Designing a minibinder against a mycothiol-dependent enzyme

The target is a mycothiol-dependent enzyme of the maleylpyruvate isomerase family, from Actinomycetes.

Target sequence: MTDRLPAADLPNMVAALHAERAEMLNFTSSLTDDEWTAPSAATGWRIADVVAHIGATARNFYTPAGLRATFAASLEQLNEDPVDRRRNWSRADVMAEYQRASRRATTLLDVVRRTPATRVRVRLAELGRYPMGVMIGGALVFDHHTHLRHDMAPALGRPVPPTDAGRMRAVLTCVGATLIPGLRRSARRR

Starting binder, 63 residues: MTIKELMKDPEFIKMLEKLAKKYGNLSREKVFELMVKVLKSFGISGEYVPEYLKELVKHAIEE

Modelled complex:
């Protein structure tokens, strides 16, 4: 099912994550202070809050507390509490966490992709159980790719940054891993 | 491209049929419904759904 994808996709996911980090840094470096605090398309979140969410999510994948929180009941619960804790942070502090956490998570993925640990199946909130390395890499790329292009750039009237086949493939690994079990369950019921 | 336009695209329909046949007893309508539902559960909506659907079906066929 997905066992061939994990080994073949991890270098692509590391590359995609580097590319998405670069895009995010370029996008946020160009924002005015008014834009930084403007509403995003994610209801209840400013642009600042989306960046804080992405940084916190990246941090979750390499801290013990973050790993425990990742087993929480829903992605919504997982995302909202970290944003609430960061709402009074300065722009500089939100960006510093984002830069550091996204770098550390990418580096960790790049190091561990050569080890058997990446094949251990883990639960990622309500997404199901999947090989750890592919899901972490896919989830991080998905988080960057989707928020920037769906919640941030459009809300500010800015051009939506382009994508490419490699980044799209990384995004869809996480989404596709959810789809396949759904298809199998539907086929068995028939 | 809209969802309506995508559902008329012969290449997309052919890929949906491939995926439905891969699982033996699904219709392409059921496969499409599940794909859209999964994308929406990840927050992918609006004008991006057709592009993600095209790529998701390719991905799912290849495994």
């Amino acid at each position: 099912m997905t066992d061939r994808l994990p080994a073949a996709d991890l270098p692509n996911m590391v590359a995609a994550l580097h590319a998405e980090r670069a895009e995010m840094l370029n996008f946020t470096s160009s924002l005015t202070d008014d834009e930084w605090t403007a509403p995003s398309a994610a209801t209840g979140w400013r642009i600042a809050d989306v960046v804080a969410h992405i940084g916190a999510t990246a941090r979750n994948f390499y801290t013990p507390a973050g790993l425990r929180a990742t087993f929480a009941a829903s992605l919504e619960q997982l995302n909202e509490d970290p944003v609430d804790r960061r709402r009074n942070w300065s722009r500089a502090d939100v960006m510093a966490e984002y830069q550091r956490a996204s770098r550390r998570a990418t580096t960790l993925l790049d190091v561990v992709r050569r080890t058997p640990a990446t094949r251990v199946r883990v639960r990622l909130a309500e997404l199901g159980r999947y090989p750890m390395g592919v899901m972490i890499g896919g989830a991080l790329v998905f988080d960057h790719h989707t928020h920037l292009r769906h919640d941030m750039a459009p809300a500010l009237g800015r051009p939506v940054p382009p994508t490419d086949a490699g980044r799209m493939r990384a995004v869809l690994t996480c989404v596709g891993a959810t789809l396949i079990p759904g298809l199998r369950r539907s086929a068995r019921r028939r | 491209m809209t969802i309506k336009e995508l559902m008329k695209d012969p290449e997309f329909i052919k890929m949906l049929e491939k995926l439905a046949k891969k699982y033996g007893n699904l219709s392409r309508e059921k496969v499409f419904e599940l794909m859209v539902k999964v994308l929406k559960s990840f927050g992918i909506s609006g004008e991006y759904v057709p592009e993600y659907l095209k790529e998701l079906v390719k991905h799912a066929i290849e495994e």

The target's site is mostly helical, taking in the stretch from M168 to A187 and a neighbouring patch around F142, H145 and H150. The binder faces it with its second, third and fourth helices and their connecting loops. All structures and outcomes here are model predictions, so experiments might show something different.

Each design is made from, and compared with, the best so far, called the reference. Edits carry forward only when a design becomes the new reference.

Q: What's the verdict on F42Y?

A: Unfavourable, with weaker predicted binding. The binder's F42, on helix 3, sits against target residues F142, C174, V175 and T178. The tyrosine version cannot be placed reliably, so its contacts are unknown, but the added hydroxyl may suit these largely nonpolar surroundings poorly.

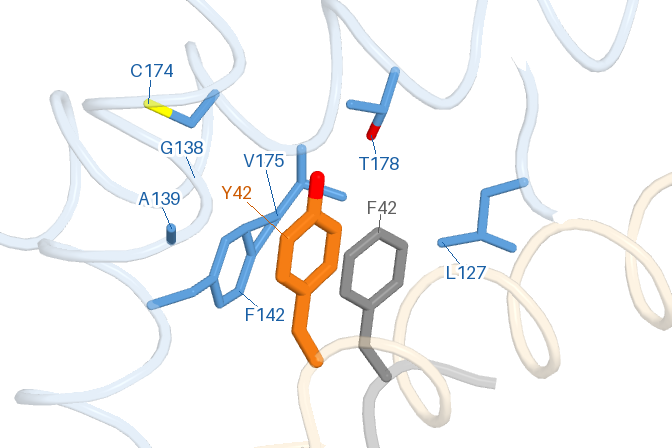
F42Y near target F142, C174, V175 and T178, with the old side chain gray, the new one orange and target residues blue. Here and below, any dashes link polar atoms that lie close in one sampled model; the description keeps to bonds found in a majority of the models.

Q: Suppose L34A+E55K+I61L were introduced. What would happen to binding?

A: It would be expected to improve, and this becomes the reference. On helix 3, L34 rests on target L183, whereas alanine only grazes L179 and L183. On helix 4, position 55 reverses charge yet still lies against target M168 and L172, and position 61 has no lasting contact either way. Binder V31 loses target L183, and binder Y52 loses its hydrogen bond to target H145. These contacts don't explain the gain, and no single edit can be credited.

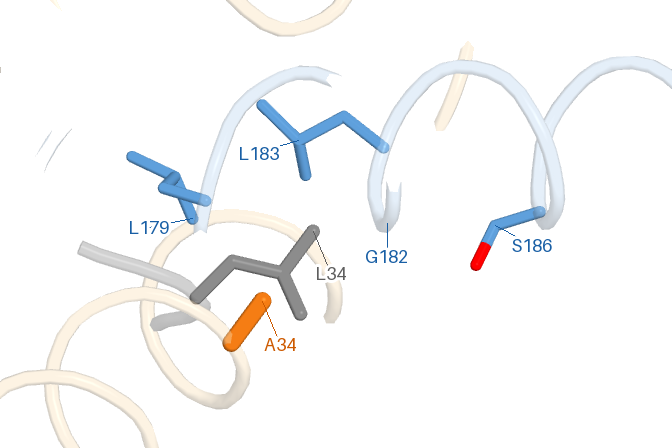
L34A beside target L179, L183 and S186.

Q: Following H59F, how does the binder compare with the reference?

A: It is predicted to bind better, and H59F is kept. Both rings lie on target L172 and T173 from helix 4, but phenylalanine is less polar and plausibly a better partner for the leucine. Elsewhere, binder V38 picks up target T178, and binder F42 reaches target L127.

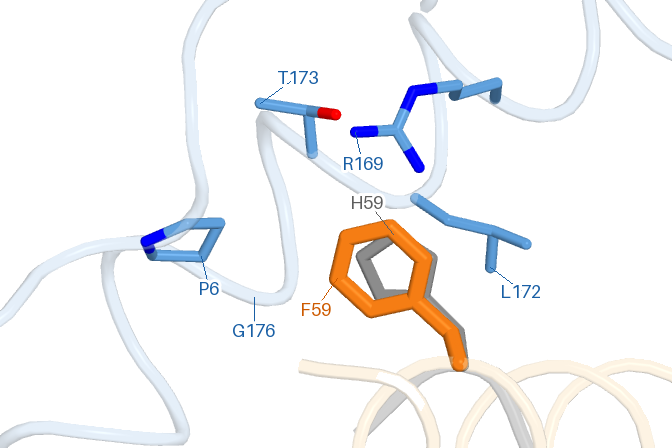
H59F with target P6, L172 and T173.

Q: Could L26F boost predicted affinity for the target?

A: No, it is predicted to reduce binding. From a binder loop, L26 touches target L183, S186 and A187, while phenylalanine retains only L183. The branched leucine seems to fit this helical surface better than a flat ring.

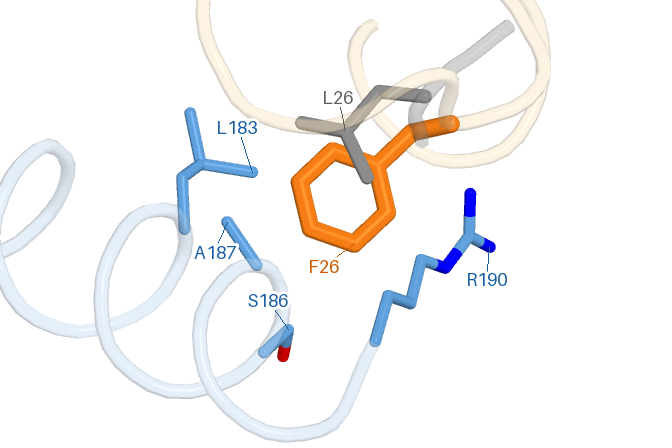
L26F with target L183, S186, A187 and R190.

Q: Is K22M+F42Y+F59Q expected to enhance or reduce affinity?

A: It is expected to reduce it sharply, and no dependable pose emerges. K22, on helix 2, has no steady contact to lose. The other edits add polarity where binder F42 meets the target patch around F142 and V175, and where binder F59 meets target L172 and T173. F42Y is already unfavourable alone, though its share here is unknown.

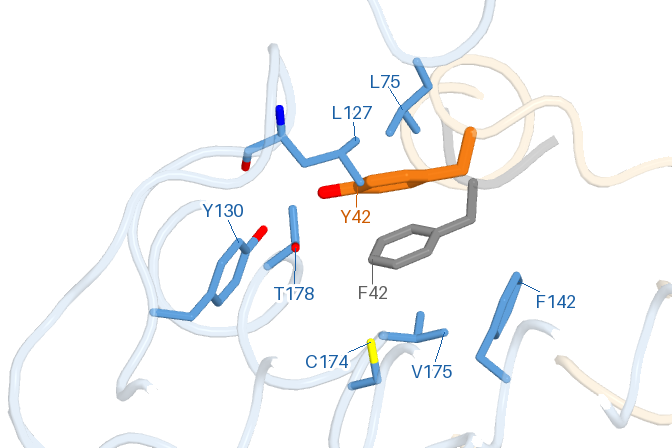
F42Y, overlaid on the earlier design's pose, near target L127, F142 and V175.

Q: Is the interaction likely to be reinforced by F59W?

A: No, its predicted strength is about the same, so F59 stays. Tryptophan keeps target L172 and T173, extends to G176 and I180, and forms a hydrogen bond to T173. There appears to be room for a larger ring, but added contacts need not make a better design.

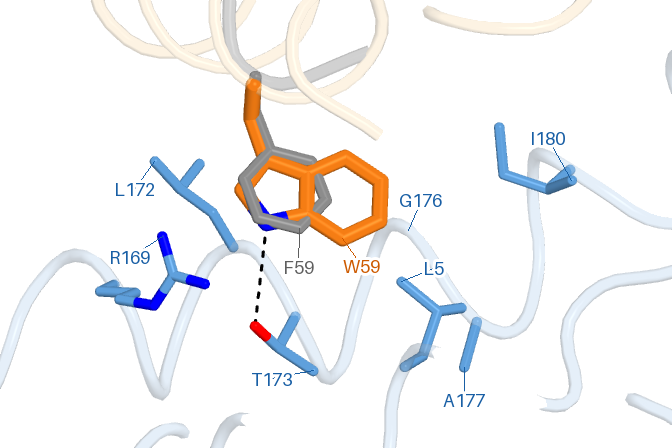
F59W among target L172, T173, G176 and I180.

Q: What's the verdict on R28L+K55A+E63K?

A: Very unfavourable, with much weaker predicted binding and no trustworthy pose. In the reference, R28 on helix 3 has no steady target partner, K55 lies along target M168 and L172, and the terminal E63 brushes target I180. Shortening K55 may cost packing, and every edit alters charge, but the causes can't be separated.

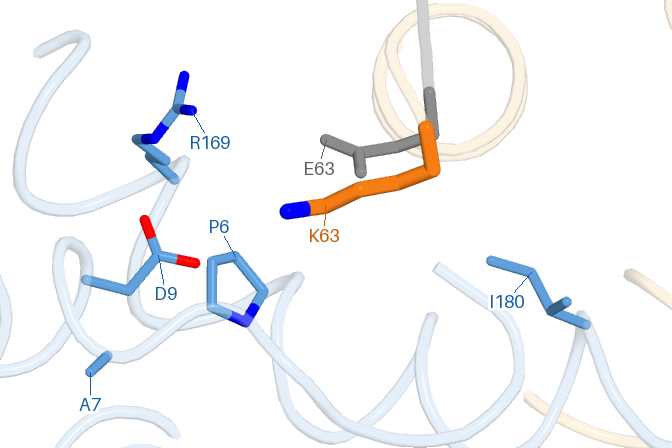
E63K near target P6, D9, R169 and I180.

Q: Suppose the binder carried S41T+F42M+L56F. What would happen to binding?

A: It would be expected to weaken greatly. Position 41, on helix 3, skims target L75 and L127 before and after. Methionine at 42 keeps the ring's target partners except L127. On helix 4, F56 adds target L172 and G176 to the leucine's V175 and L179, while binder L39 gains target V175. Losing the ring at 42 or crowding position 56 could be responsible, but the contacts don't settle it.

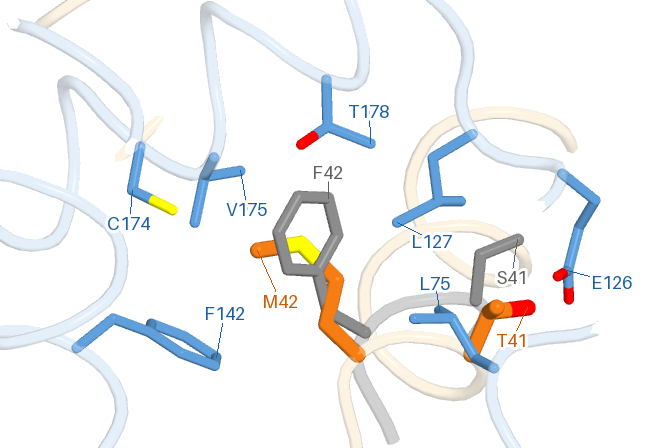
F42M and S41T with target L75, L127, F142 and V175.

Q: Following E63Q, how does binding compare with the reference?

A: It is predicted to be better, making this the new reference. The binder's last residue goes from grazing target I180 to resting on P6, in a target loop. Glutamine is about the size of glutamate but uncharged, which may make it easier to settle against a nonpolar proline ring.

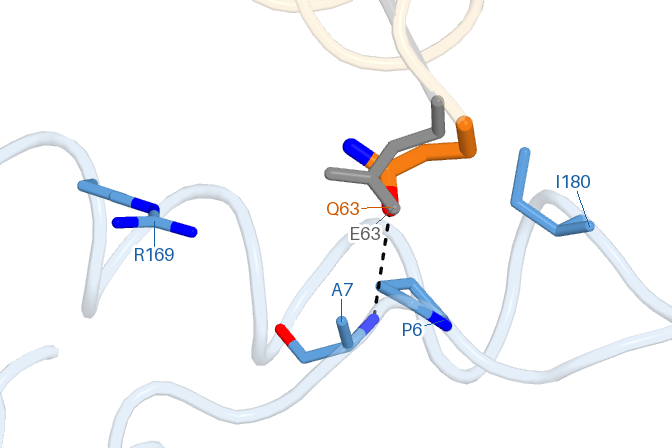
E63Q with target P6, A7, R169 and I180.

Q: Could I44L boost the binder's modelled affinity?

A: No, binding is predicted to stay about level, and I44 remains. In this binder loop, isoleucine leans on target F142, while leucine only brushes T146 and H150. Binder Q63 also gains target L5. The contact between position 44 and target F142 may therefore be dispensable.

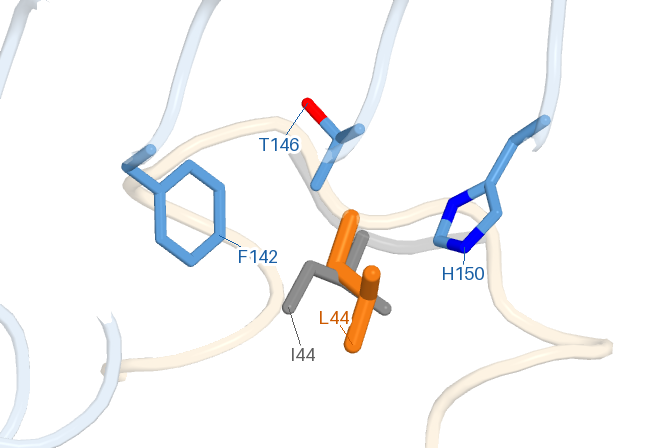
I44L near target F142, T146 and H150.

Q: Is Y23W expected to be affinity-enhancing or affinity-reducing?

A: It is expected to be strongly reducing. Y23, in the loop after helix 2, covers target I180, L183 and R184; tryptophan trades R184 for L179. Binder A34 gains target L183, but binder L26, V38 and F42 lose target S186, T178 and L127, respectively. The bulkier ring seems to disturb packing well beyond its own position.

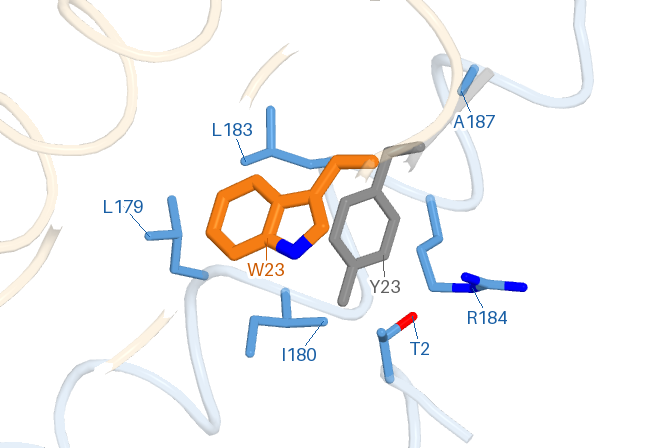
Y23W with target L179, I180, L183 and R184.

Q: Is Y23W+F42T+Q63N likely to reinforce the interaction?

A: No, it is predicted to undermine it severely, and the binder's placement becomes uncertain. Besides repeating Y23W, this design puts a small polar residue where F42 meets the target's F142 patch, and shortens the side chain that reaches target P6. Any of these could contribute.

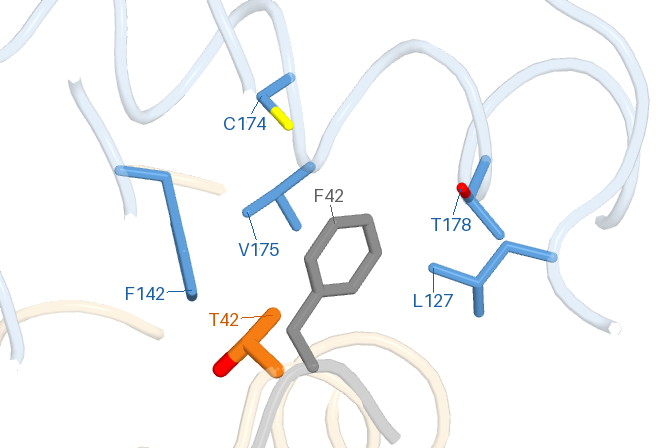
F42T, overlaid on the earlier design's pose, with target F142, C174, V175 and T178.

Q: What's the verdict on Y48S?

A: Unfavourable, with far weaker predicted binding. Y48, on helix 4, lies against target H150, which serine scarcely reaches. Both side chains carry a hydroxyl, so the tyrosine's ring and length are probably what matter.

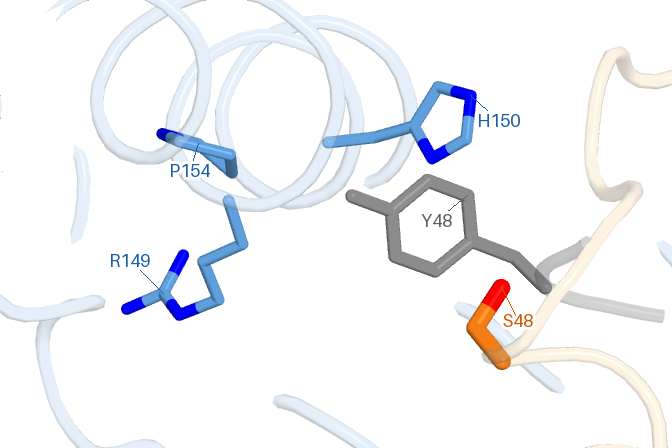
Y48S beside target R149, H150 and P154.

Q: Suppose Y23V+N25Q+S41V were introduced. How would binding respond?

A: It would be expected to weaken a great deal. Valine at 23 keeps target L183 and R184 but loses I180. Loop position 25, previously without a steady partner, just reaches target R190, and V41 sits more closely on target L75 and L127. Binder A34 gains target L183, while binder V38, F42 and L56 lose target T178, L127 and L172, respectively. Removing the tyrosine is a plausible cause, though it isn't isolated here.

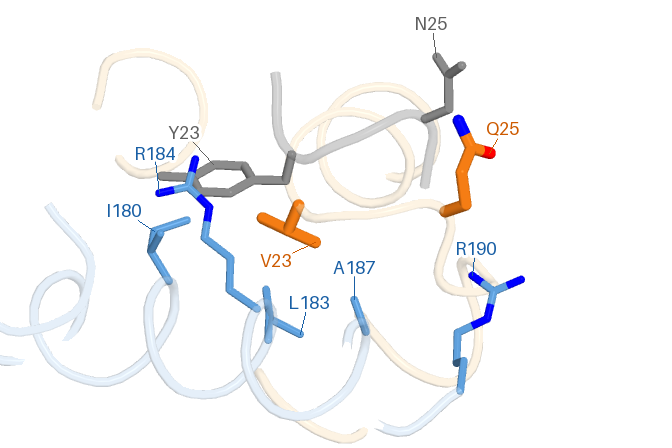
Y23V and N25Q with target I180, L183, R184 and R190.

Q: Following L39Q, how does the binder compare with the reference?

A: It is predicted to bind far worse, with no reliable bound arrangement. L39 only grazes target V175, so direct contact hardly explains the drop. The leucine may support helix 3 within the binder's own fold, a role that polar glutamine would fill poorly.

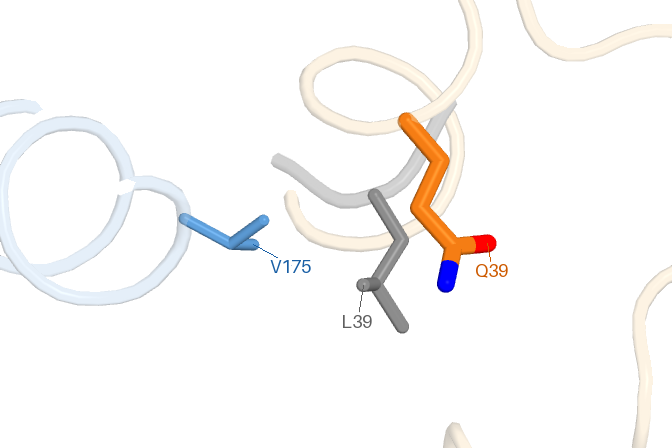
L39Q beside target V175.

Q: Could L19F boost predicted binding to the target?

A: No, it is predicted to reduce binding greatly. L19, on helix 2, touches target L183, and phenylalanine adds I180. However, binder Y23 and L26 both lose target L183, and binder V38 loses target T178. The ring may gain its place by displacing its neighbours.

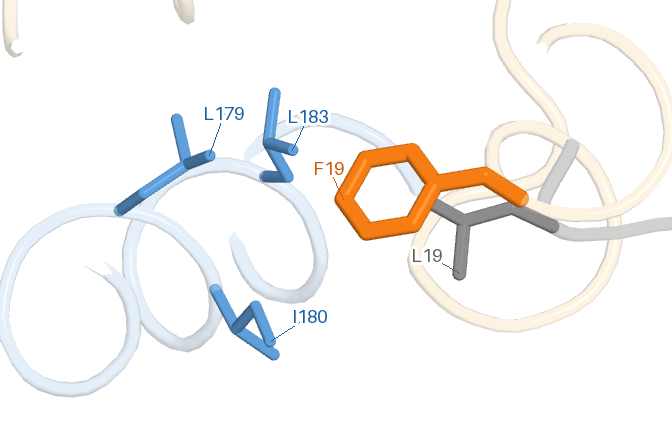
L19F with target L179, I180 and L183.

Q: Is L56A expected to raise or lower affinity?

A: It is expected to lower it steeply. The binder's L56 spans target L172, V175 and L179, a hydrophobic stripe along successive helical turns. The alanine version can't be positioned with confidence; a methyl group is presumably too short to cover that stripe.

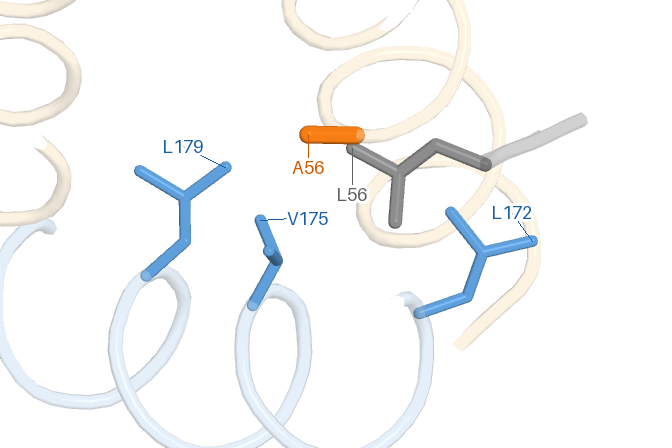
L56A with target L172, V175 and L179.

Q: Is the interaction likely to be reinforced by L19F+A34G+F42L?

A: No, it is predicted to be badly undermined. Position 19 still meets target L183, while position 34 loses its faint touch on L179. Leucine at 42 holds target F142 and V175 but gives up L127, C174 and T178. Binder F59 gains target L5, but binder L26, V38 and K55 lose target L183, T178 and M168, respectively. L19F is unfavourable alone; reduced coverage at 42 and a helix-loosening glycine may also contribute.

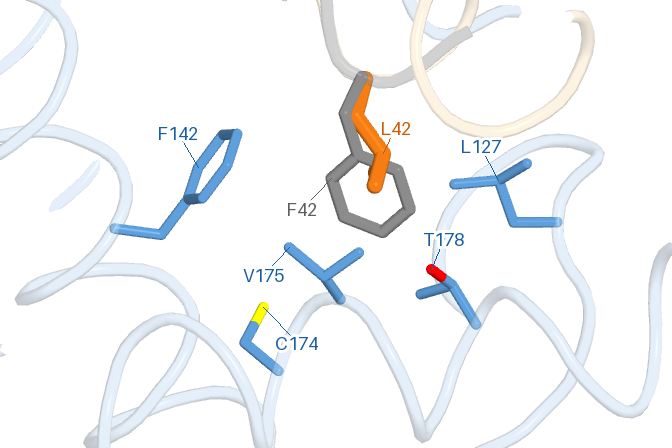
F42L among target L127, F142, C174, V175 and T178.

The best design overall carries L34A+E55K+H59F+I61L+E63Q. It is predicted to bind far better than the start, with a confidently modelled interface.

Final sequence: MTIKELMKDPEFIKMLEKLAKKYGNLSREKVFEAMVKVLKSFGISGEYVPEYLKKLVKFALEQ

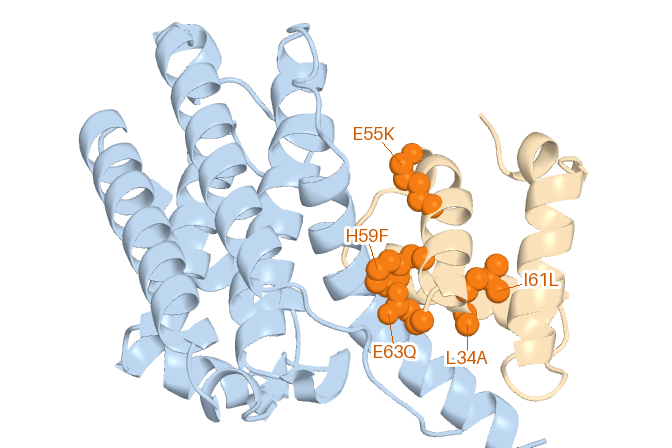
The final complex, with the target pale blue, the binder pale orange and side chains that differ from the start as orange spheres.

The predictions favour a binder that covers the target's hydrophobic stripe of L172, V175, L179 and L183 with well-fitted side chains. Around target L183, that means leucines at binder positions 19 and 26 and tyrosine at 23. In the middle, binder M35, V38 and L56 share target L179, binder F42 bridges target F142 and V175, and leucine is preferred to glutamine at 39. Binder Y48 lays its ring on target H150, while binder Y52 forms hydrogen bonds to target H145 and H150 in the final model, although it is never varied. Toward the binder's end, the predictions favour phenylalanine or tryptophan at 59 against target L172 and T173, and glutamine over glutamate at 63 beside target P6.

They argue against larger rings at binder positions 19, 23 and 26, small side chains at 48 and 56, and added polarity at 39 and 42. Every design replacing F42 fares worse, though only tyrosine is tried alone. On this target, the predictions favour preserving the fit of neighbouring side chains over adding bulk for extra contact.